The target was a DUF2383 domain-containing protein from Cyclobacterium.

Target sequence: MANQTKLIKYLNLLLKNTYDGIKSYKDAARNVEEGSIKEFFIERAKEKLVLRDAIKEEIYLLEGIPVEEGSLMSLFSRSWNNFKTSLDHDNKKEIAKYCLEEEKKRVDEFGVLLRNPELVSETFYTSLEAHNEKTLDAIKALVEQVKS

Starting minibinder sequence: MLYINEKYGYRLEEYGGYPYAFMEKDGKDYSLDVVTTSEGDNGAIYVLVAYKDKNGKLYIEDVVESDRKVSADASKEELMKVYIEAIDDVIEEL

The predicted pose of the binder on its target:
């Protein structure tokens, strides 16, 4: 019971960061012209919606209450404003670098789950692995695209 | 990267810019991990405290919000220092 409460708190931190990622990718998509970069942002937002639902379902299985939103001020941060400058200037290499660094950070925050798969359901663990694989593949493709 | 912190008696490892502290205490194998969230221009820092008992069963003992904050313009070295300080604060209370 107490162990489940702390696990739920951890999962809700991860869920909050997932909401922030969805919001960021959707906002980034609105700030670029039609093209492969916009499509990349839309697909990343869709993939994060899948992860959001997986985290919410795991919290429900633990009889917890999932948070309903992320950080209120995430789109006003200095990091976000610096990223928007890269979008405005169509700096594809800086866009790819930012996305890679942010997604690596989020994957590392799942570290305790990745090292201890018995903490969560097999269904959730499988969803997390699939999410990480899809995310890495998409970023690798973007990085290769911007090299040419 | 591997360090021994002699003041608090833990082994520190680093992966992806985050520190991970591992220590044995009272028959428990602890791990302490960092999770951050966005809070305007600064990030909130949480320390996840987990351990395995003598039988290898895993427990999440606590998720502690640190009083320390992440500055939006901090270097990687400054961030690492702040993260380690947050871990140290939690270990003092174990």
């Amino acid at each position: 019971m107490a162990n489940q409460t702390k696990l739920i708190k951890y999962l809700n931190l991860l869920l909050k960061n997932t909401y922030d990622g969805i919001k960021s990718y959707k906002d980034a998509a609105r700030n670029v012209e039609e093209g492969s970069i916009k499509e990349f942002f839309i697909e990343r937002a869709k993939e994060k919606l899948v992860l959001r639902d997986a985290i919410k379902e795991e919290i429900y299985l633990l009889e917890g209450i999932p948070v309903e939103e992320g950080s209120l001020m995430s789109l006003f941060s200095r990091s976000w404003n610096n990223f928007k400058t890269s979008l405005d200037h169509d700096n594809k290499k800086e866009i790819a670098k930012y996305c890679l660094e942010e997604e690596k950070k989020r994957v590392d925050e799942f570290g305790v789950l990745l090292r201890n798969p018995e903490l969560v359901s097999e269904t959730f663990y499988t969803s997390l692995e699939a999410h990480n694989e899809k995310t890495l593949d998409a970023i690798k493709a973007l990085v290769e695209q911007v090299k040419s | 990267m591997l360090y021994i912190n002699e003041k608090y008696g833990y082994r520190l490892e680093e992966y992806g810019g985050y520190p991970y502290a591992f220590m044995e205490k009272d028959g428990k194998d602890y791990s302490l991990d960092v999770v951050t969230t966005s809070e305007g221009d600064n990030g909130a820092i949480y320390v996840l405290v987990a351990y395995k008992d003598k039988n290898g069963k895993l427990y999440i003992e606590d998720v502690v919000e640190s009083d320390r904050k992440v500055s939006a313009d901090a270097s990687k070295e400054e961030l690492m220092k702040v993260y380690i300080e947050a871990i140290d604060d939690v270990i003092e209370e174990l």

All structures and binding effects described here were computed, not measured, and experiments might disagree with them.

## Variant 1

Y20R+Y59N+I60T ranked far lower than the parent, here the starting design, and yielded no reliable model of the complex. In the parent, binder Ile60 lay against target Lys6, Leu7 and Leu119, with a backbone hydrogen bond to Asn3. Binder Tyr20 hydrogen-bonded to the backbone of target Asp108, while binder Tyr59 only grazed target Asn3. A smaller, polar threonine probably suited the largely aliphatic surroundings of position 60 poorly, but this variant did not separate the three mutations.

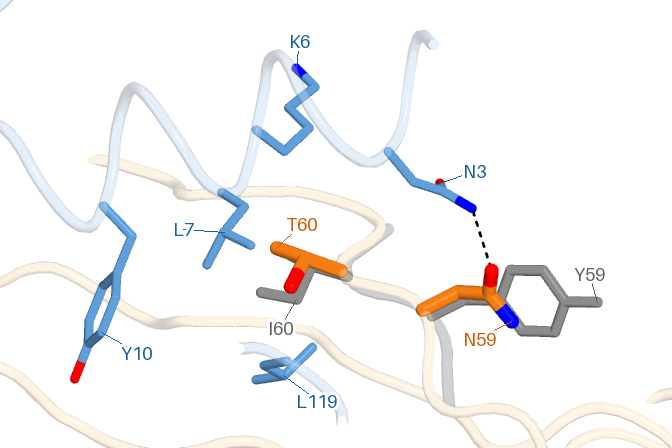
I60T and Y59N near target Asn3, Lys6, Leu7, Tyr10 and Leu119, with old side chains in gray, new ones in orange and target residues in blue. Only one of the repeated predictions is pictured each time, with dashes for its possible hydrogen bonds; only those that persist from model to model count as bonds in the text.

## Variant 2

With Y59W+I60L+V63W, the modelled interaction became weaker. Binder Leu60 retained the isoleucine's contacts, and Trp59 remained peripheral. Binder Trp63 covered target Lys9 and Tyr10, as valine had, and also reached Leu13, but lost the backbone hydrogen bond to Lys9. Elsewhere, some contacts formed while binder Val35 parted from target Tyr10. The bulky indole at position 63 may have shifted the binder's sheet on the target helices, although the other mutations could have contributed.

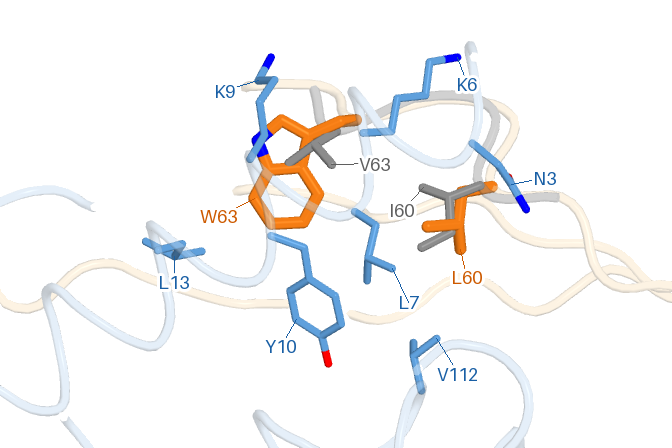
I60L and V63W, shown with target residues including Lys6, Leu7, Lys9, Tyr10 and Leu13.

## Variant 3

V63T was expected to hurt binding. Binder Thr63 preserved the backbone hydrogen bond to target Lys9 but lost valine's packing against Lys9 and Tyr10. A salt bridge formed between binder Asp62 and target Lys9, while binder Tyr18 and Tyr20 lost their hydrogen bonds to the target. Threonine is shaped much like valine, with a hydroxyl in place of one methyl, so the result suggested that nonpolar contact mattered here.

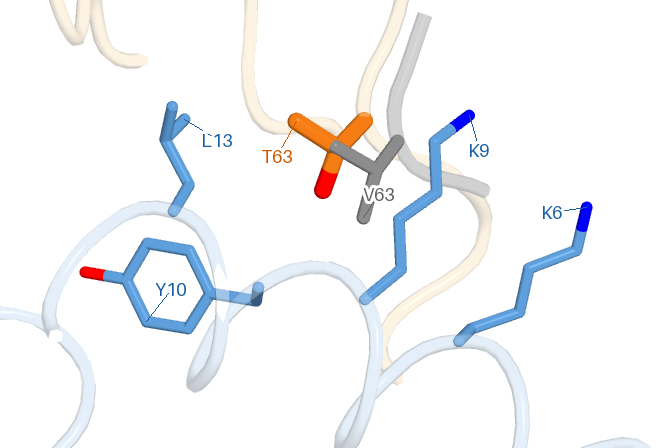
V63T beside target Lys6, Lys9, Tyr10 and Leu13.

## Variant 4

V63Y made the modelled interaction much weaker. Binder Val63 had fitted against target Lys9 and Tyr10, whereas with tyrosine the binder could not be placed reliably on the target. The site seemed to prefer a compact, nonpolar side chain. Size alone did not explain the severity, since the larger tryptophan in variant 2 had still allowed a defined complex, albeit alongside other mutations.

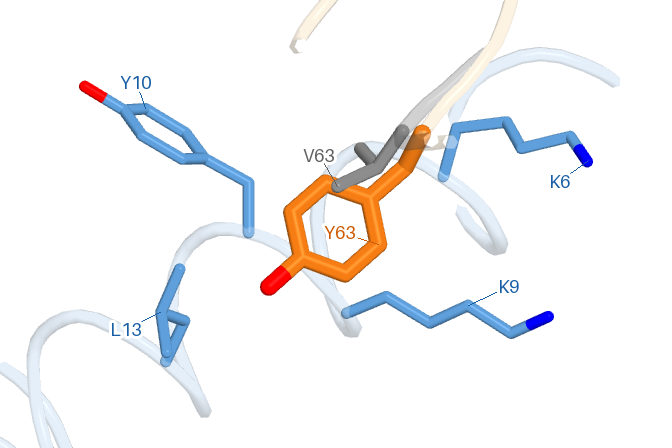
V63Y with target Lys6, Lys9, Tyr10 and Leu13.

## Variant 5

I60N ranked far below the parent, and no dependable binding arrangement emerged. Binder Ile60 had nestled among target Leu7, Leu119 and the long side chain of Lys6. An amide there would probably give up water without finding enough hydrogen-bond partners. A polar substitution at this position was thus sufficient to disrupt the predicted complex, consistent with variant 1.

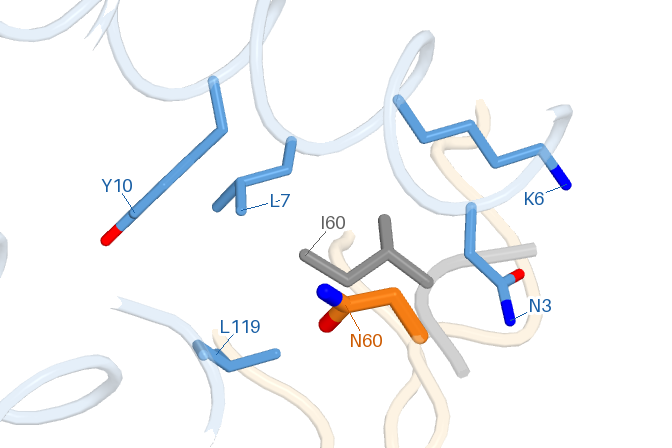
I60N among target Asn3, Lys6, Leu7, Tyr10 and Leu119.

## Variant 6

G43E ranked higher and became the new parent. Neither glycine nor glutamate at binder position 43 made a persistent target contact. Binder Thr37 came to rest against target Lys16, while binder Glu39 lost its salt bridge to that lysine and binder Val35 lost contact with target Glu109. These changes did not clearly explain the gain. Position 43 lies in a strand, so replacing a flexible glycine may have steadied the sheet.

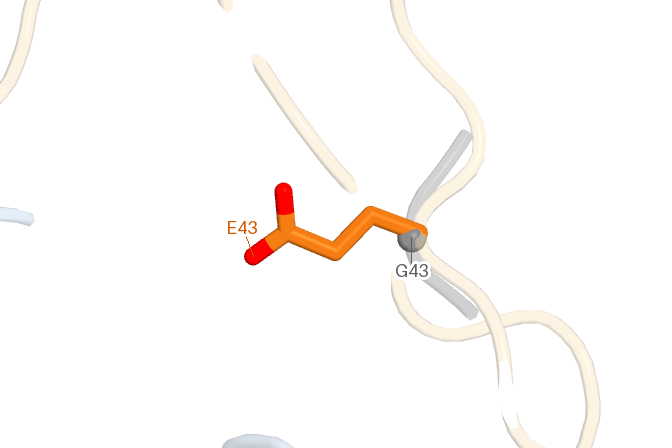
G43E, with no target residue near enough to be drawn.

## Variant 7

G40R+Y46W+D73S left the ranking about the same and was not retained. Binder Trp46 kept tyrosine's contact with target Leu13 and added Lys9. In the binder's loops, Arg40 found no lasting partner, and Ser73 gave up aspartate's salt bridge to target Arg78 and hydrogen bond to the Ser79 backbone. Gains and losses may have cancelled, or each may have mattered little.

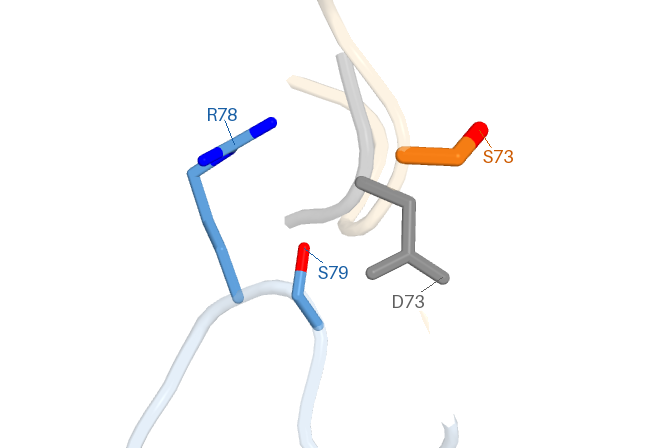
D73S next to target Arg78 and Ser79.

## Variant 8

The modelled interaction was essentially unchanged by Y20A+D33Q+D73N, so the parent was kept. Binder Ala20 could not make tyrosine's hydrogen bond to the backbone of target Asp108. Binder Gln33, however, exchanged a salt bridge with target Arg115 for hydrogen bonds to that residue and to the backbones of Asp108 and Glu109, which may have compensated. Binder Asn73 only skimmed target Arg78, again suggesting that the salt bridge there was dispensable.

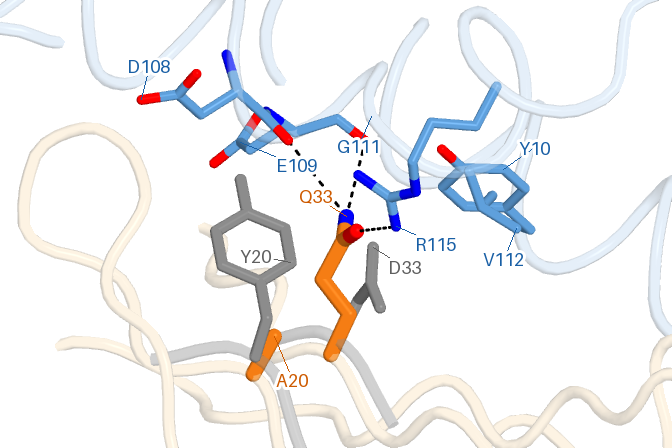
D33Q and Y20A, with target residues including Asp108, Glu109, Val112 and Arg115.

## Variant 9

Y46A weakened the modelled interaction. The ring of binder Tyr46 had rested on target Leu13, which alanine scarcely reached. Binder Tyr18 also lost its contacts with target Glu109, although new hydrogen bonds to target Lys105 appeared. Position 46 apparently needed enough bulk to cover the hydrophobic leucine.

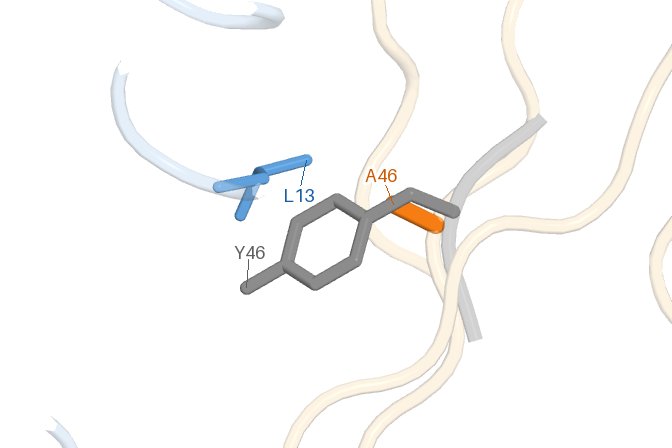
Y46A opposite target Leu13.

## Variant 10

V34H+D41E+L48K ranked below the parent. Binder Lys48 still lay against target Tyr10 and Val112, but brought a charge to a hydrophobic patch that leucine had occupied. Binder Glu41 lost aspartate's salt bridge to target Arg78, and binder His34, like valine, hardly met target Glu109. Partial burial of the lysine was a plausible cost, though no variant tested it alone.

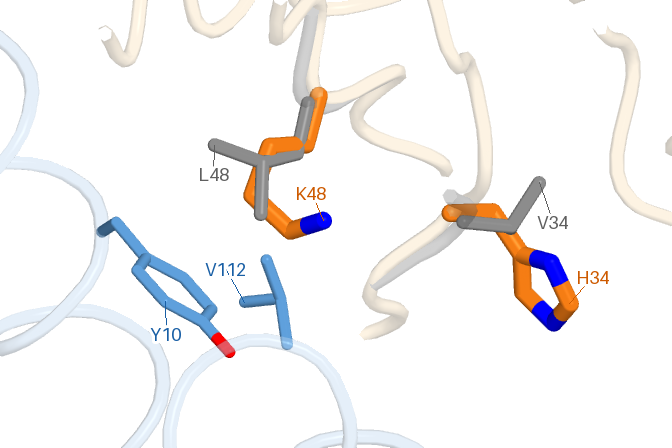
L48K and V34H with target Tyr10 and Val112.

## Variant 11

Y59E was expected neither to help nor to hurt, and was not carried forward. Binder Glu59 formed a hydrogen bond to target Asn3, which tyrosine had only brushed. Such a bond at the edge of an interface probably competes with water and so adds little.

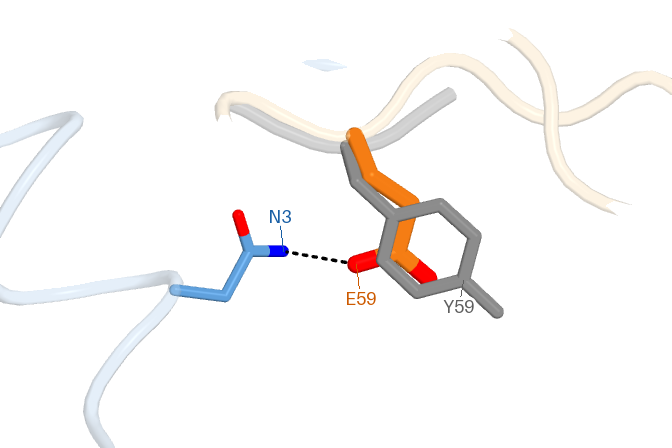
Y59E beside target Asn3.

## Variant 12

L58P strengthened the modelled interaction and joined G43E in the parent. Binder Pro58 kept leucine's contacts with target Asn116 and Leu119 and added Glu118. Binder Ser31 and Thr36 gained hydrogen bonds to target Arg115 and Lys105, respectively, while binder Lys52 lost its bond to target Asn116. Proline restricts the backbone and may have held this part of the strand in a shape that fitted the target.

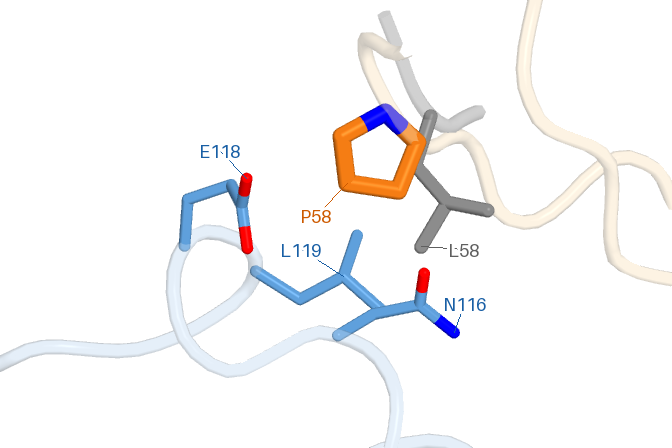
L58P against target Asn116, Glu118 and Leu119.

## Variant 13

V35T ranked level with the parent and was set aside. Binder Val35 had contacted target Tyr10, Leu13 and Glu109, whereas threonine made only glancing contact with Asn17 and Glu109. Binder Tyr18 also disengaged from target Glu109. The contacts did not explain why these losses were tolerated when the same substitution at position 63 was not.

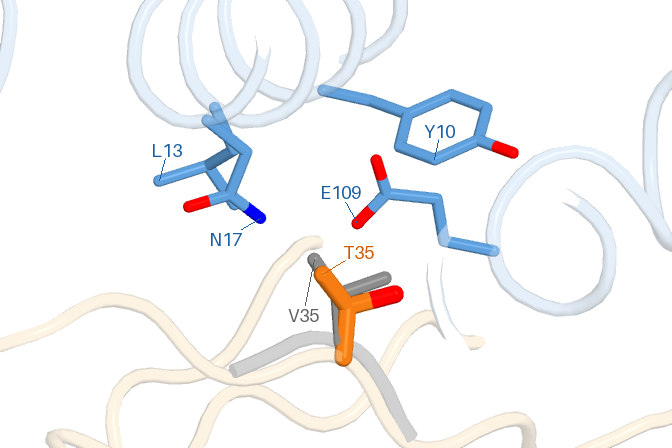
V35T near target Tyr10, Leu13, Asn17 and Glu109.

## Variant 14

Y18L+Y20V+L48V was expected to help binding, and all three mutations entered the parent. Binder Leu18 stayed against target Lys105 and Glu109 without tyrosine's hydrogen bonds to Arg106 and Glu109. Binder Val20 lost the bond to the target Asp108 backbone, and binder Val48 preserved contact with target Tyr10 and Val112. New packing arose between binder Tyr15, Asp33 and Ile60 and target Asp108, Val112 and Tyr10, respectively. Smaller nonpolar side chains may have let the sheet settle closer, but the gain could not be assigned to any one mutation.

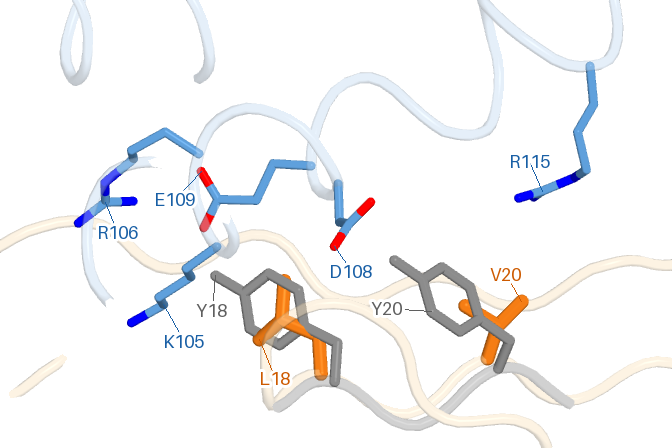
Y18L and Y20V with target Lys105, Arg106, Asp108, Glu109 and Arg115.

## Variant 15

Y46W made no appreciable difference to the ranking and was not adopted. As in variant 7, binder Trp46 maintained tyrosine's contact with target Leu13 and extended to Lys9. Taken with Y46A, this suggested that either aromatic ring covered the leucine adequately and that further reach brought little benefit.

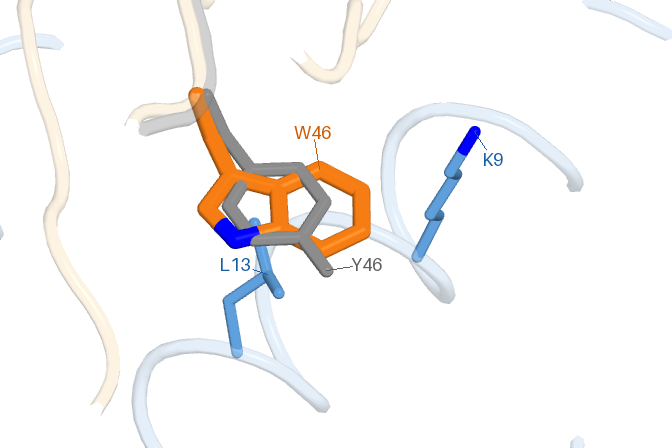
Y46W beside target Lys9 and Leu13.

## Variant 16

With Y15K+D33N+P58M, the modelled interaction stayed about as strong, and the parent remained in place. Binder Met58 met the same target residues as proline: Asn116, Glu118 and Leu119. Binder Asn33 kept contact with target Val112 and replaced the salt bridge to Arg115 with a hydrogen bond, while binder Lys15 largely lost tyrosine's contact with target Asp108. Proline's rigidity therefore seemed unnecessary in this combination, and reaching target Glu118 may have been the advantage that both residues held over leucine.

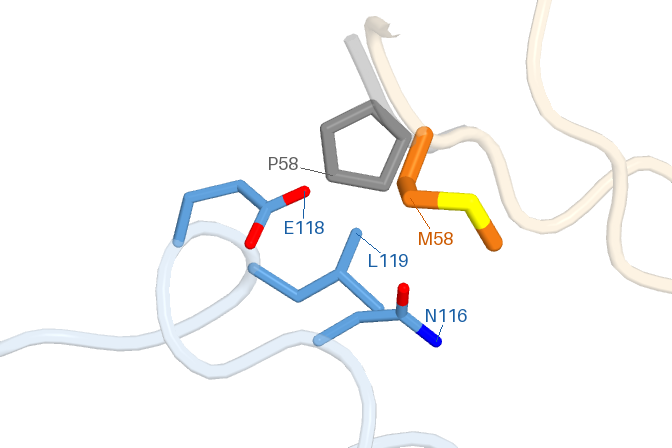
P58M with target Asn116, Glu118 and Leu119.

## Best design and target preferences

Variant 14 was the best design overall. It carried Y18L+Y20V+G43E+L48V+L58P, ranked far higher than the starting design and had a confidently predicted interface. In this complex, binder Glu43 formed a salt bridge with target Lys105 that had not been evident when the mutation was introduced.

Final sequence: MLYINEKYGYRLEEYGGLPVAFMEKDGKDYSLDVVTTSEGDNEAIYVVVAYKDKNGKPYIEDVVESDRKVSADASKEELMKVYIEAIDDVIEEL

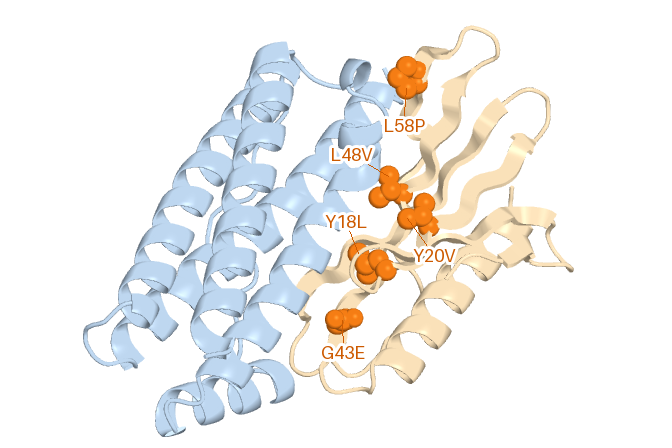
The whole final complex, with the target in pale blue, the binder in pale orange and side chains that differ from the start as orange spheres.

The predictions favored a binder sheet that laid nonpolar side chains across target Leu7, Tyr10, Leu13, Val112 and Leu119. Binder positions 60 and 63 were the most sensitive, preferring isoleucine and compact valine, with backbone hydrogen bonds to target Asn3 and Lys9, respectively. Binder position 46 called for an aromatic ring over target Leu13, and position 58 did well with proline, or with methionine in one combination, reaching target Glu118. Glutamate was preferred to glycine at binder position 43, and smaller aliphatic residues were favored as a set at 18, 20 and 48.

Polar side-chain contacts appeared more adaptable. In combined variants, binder position 33 accepted neutral amides that still hydrogen-bonded to target Arg115, and the salt bridge from binder Asp73 could be lost. The predictions argued against polar residues at binder positions 60 and 63, aromatic residues at 63, truncation to alanine at 46 and, less certainly, a positive charge at 48.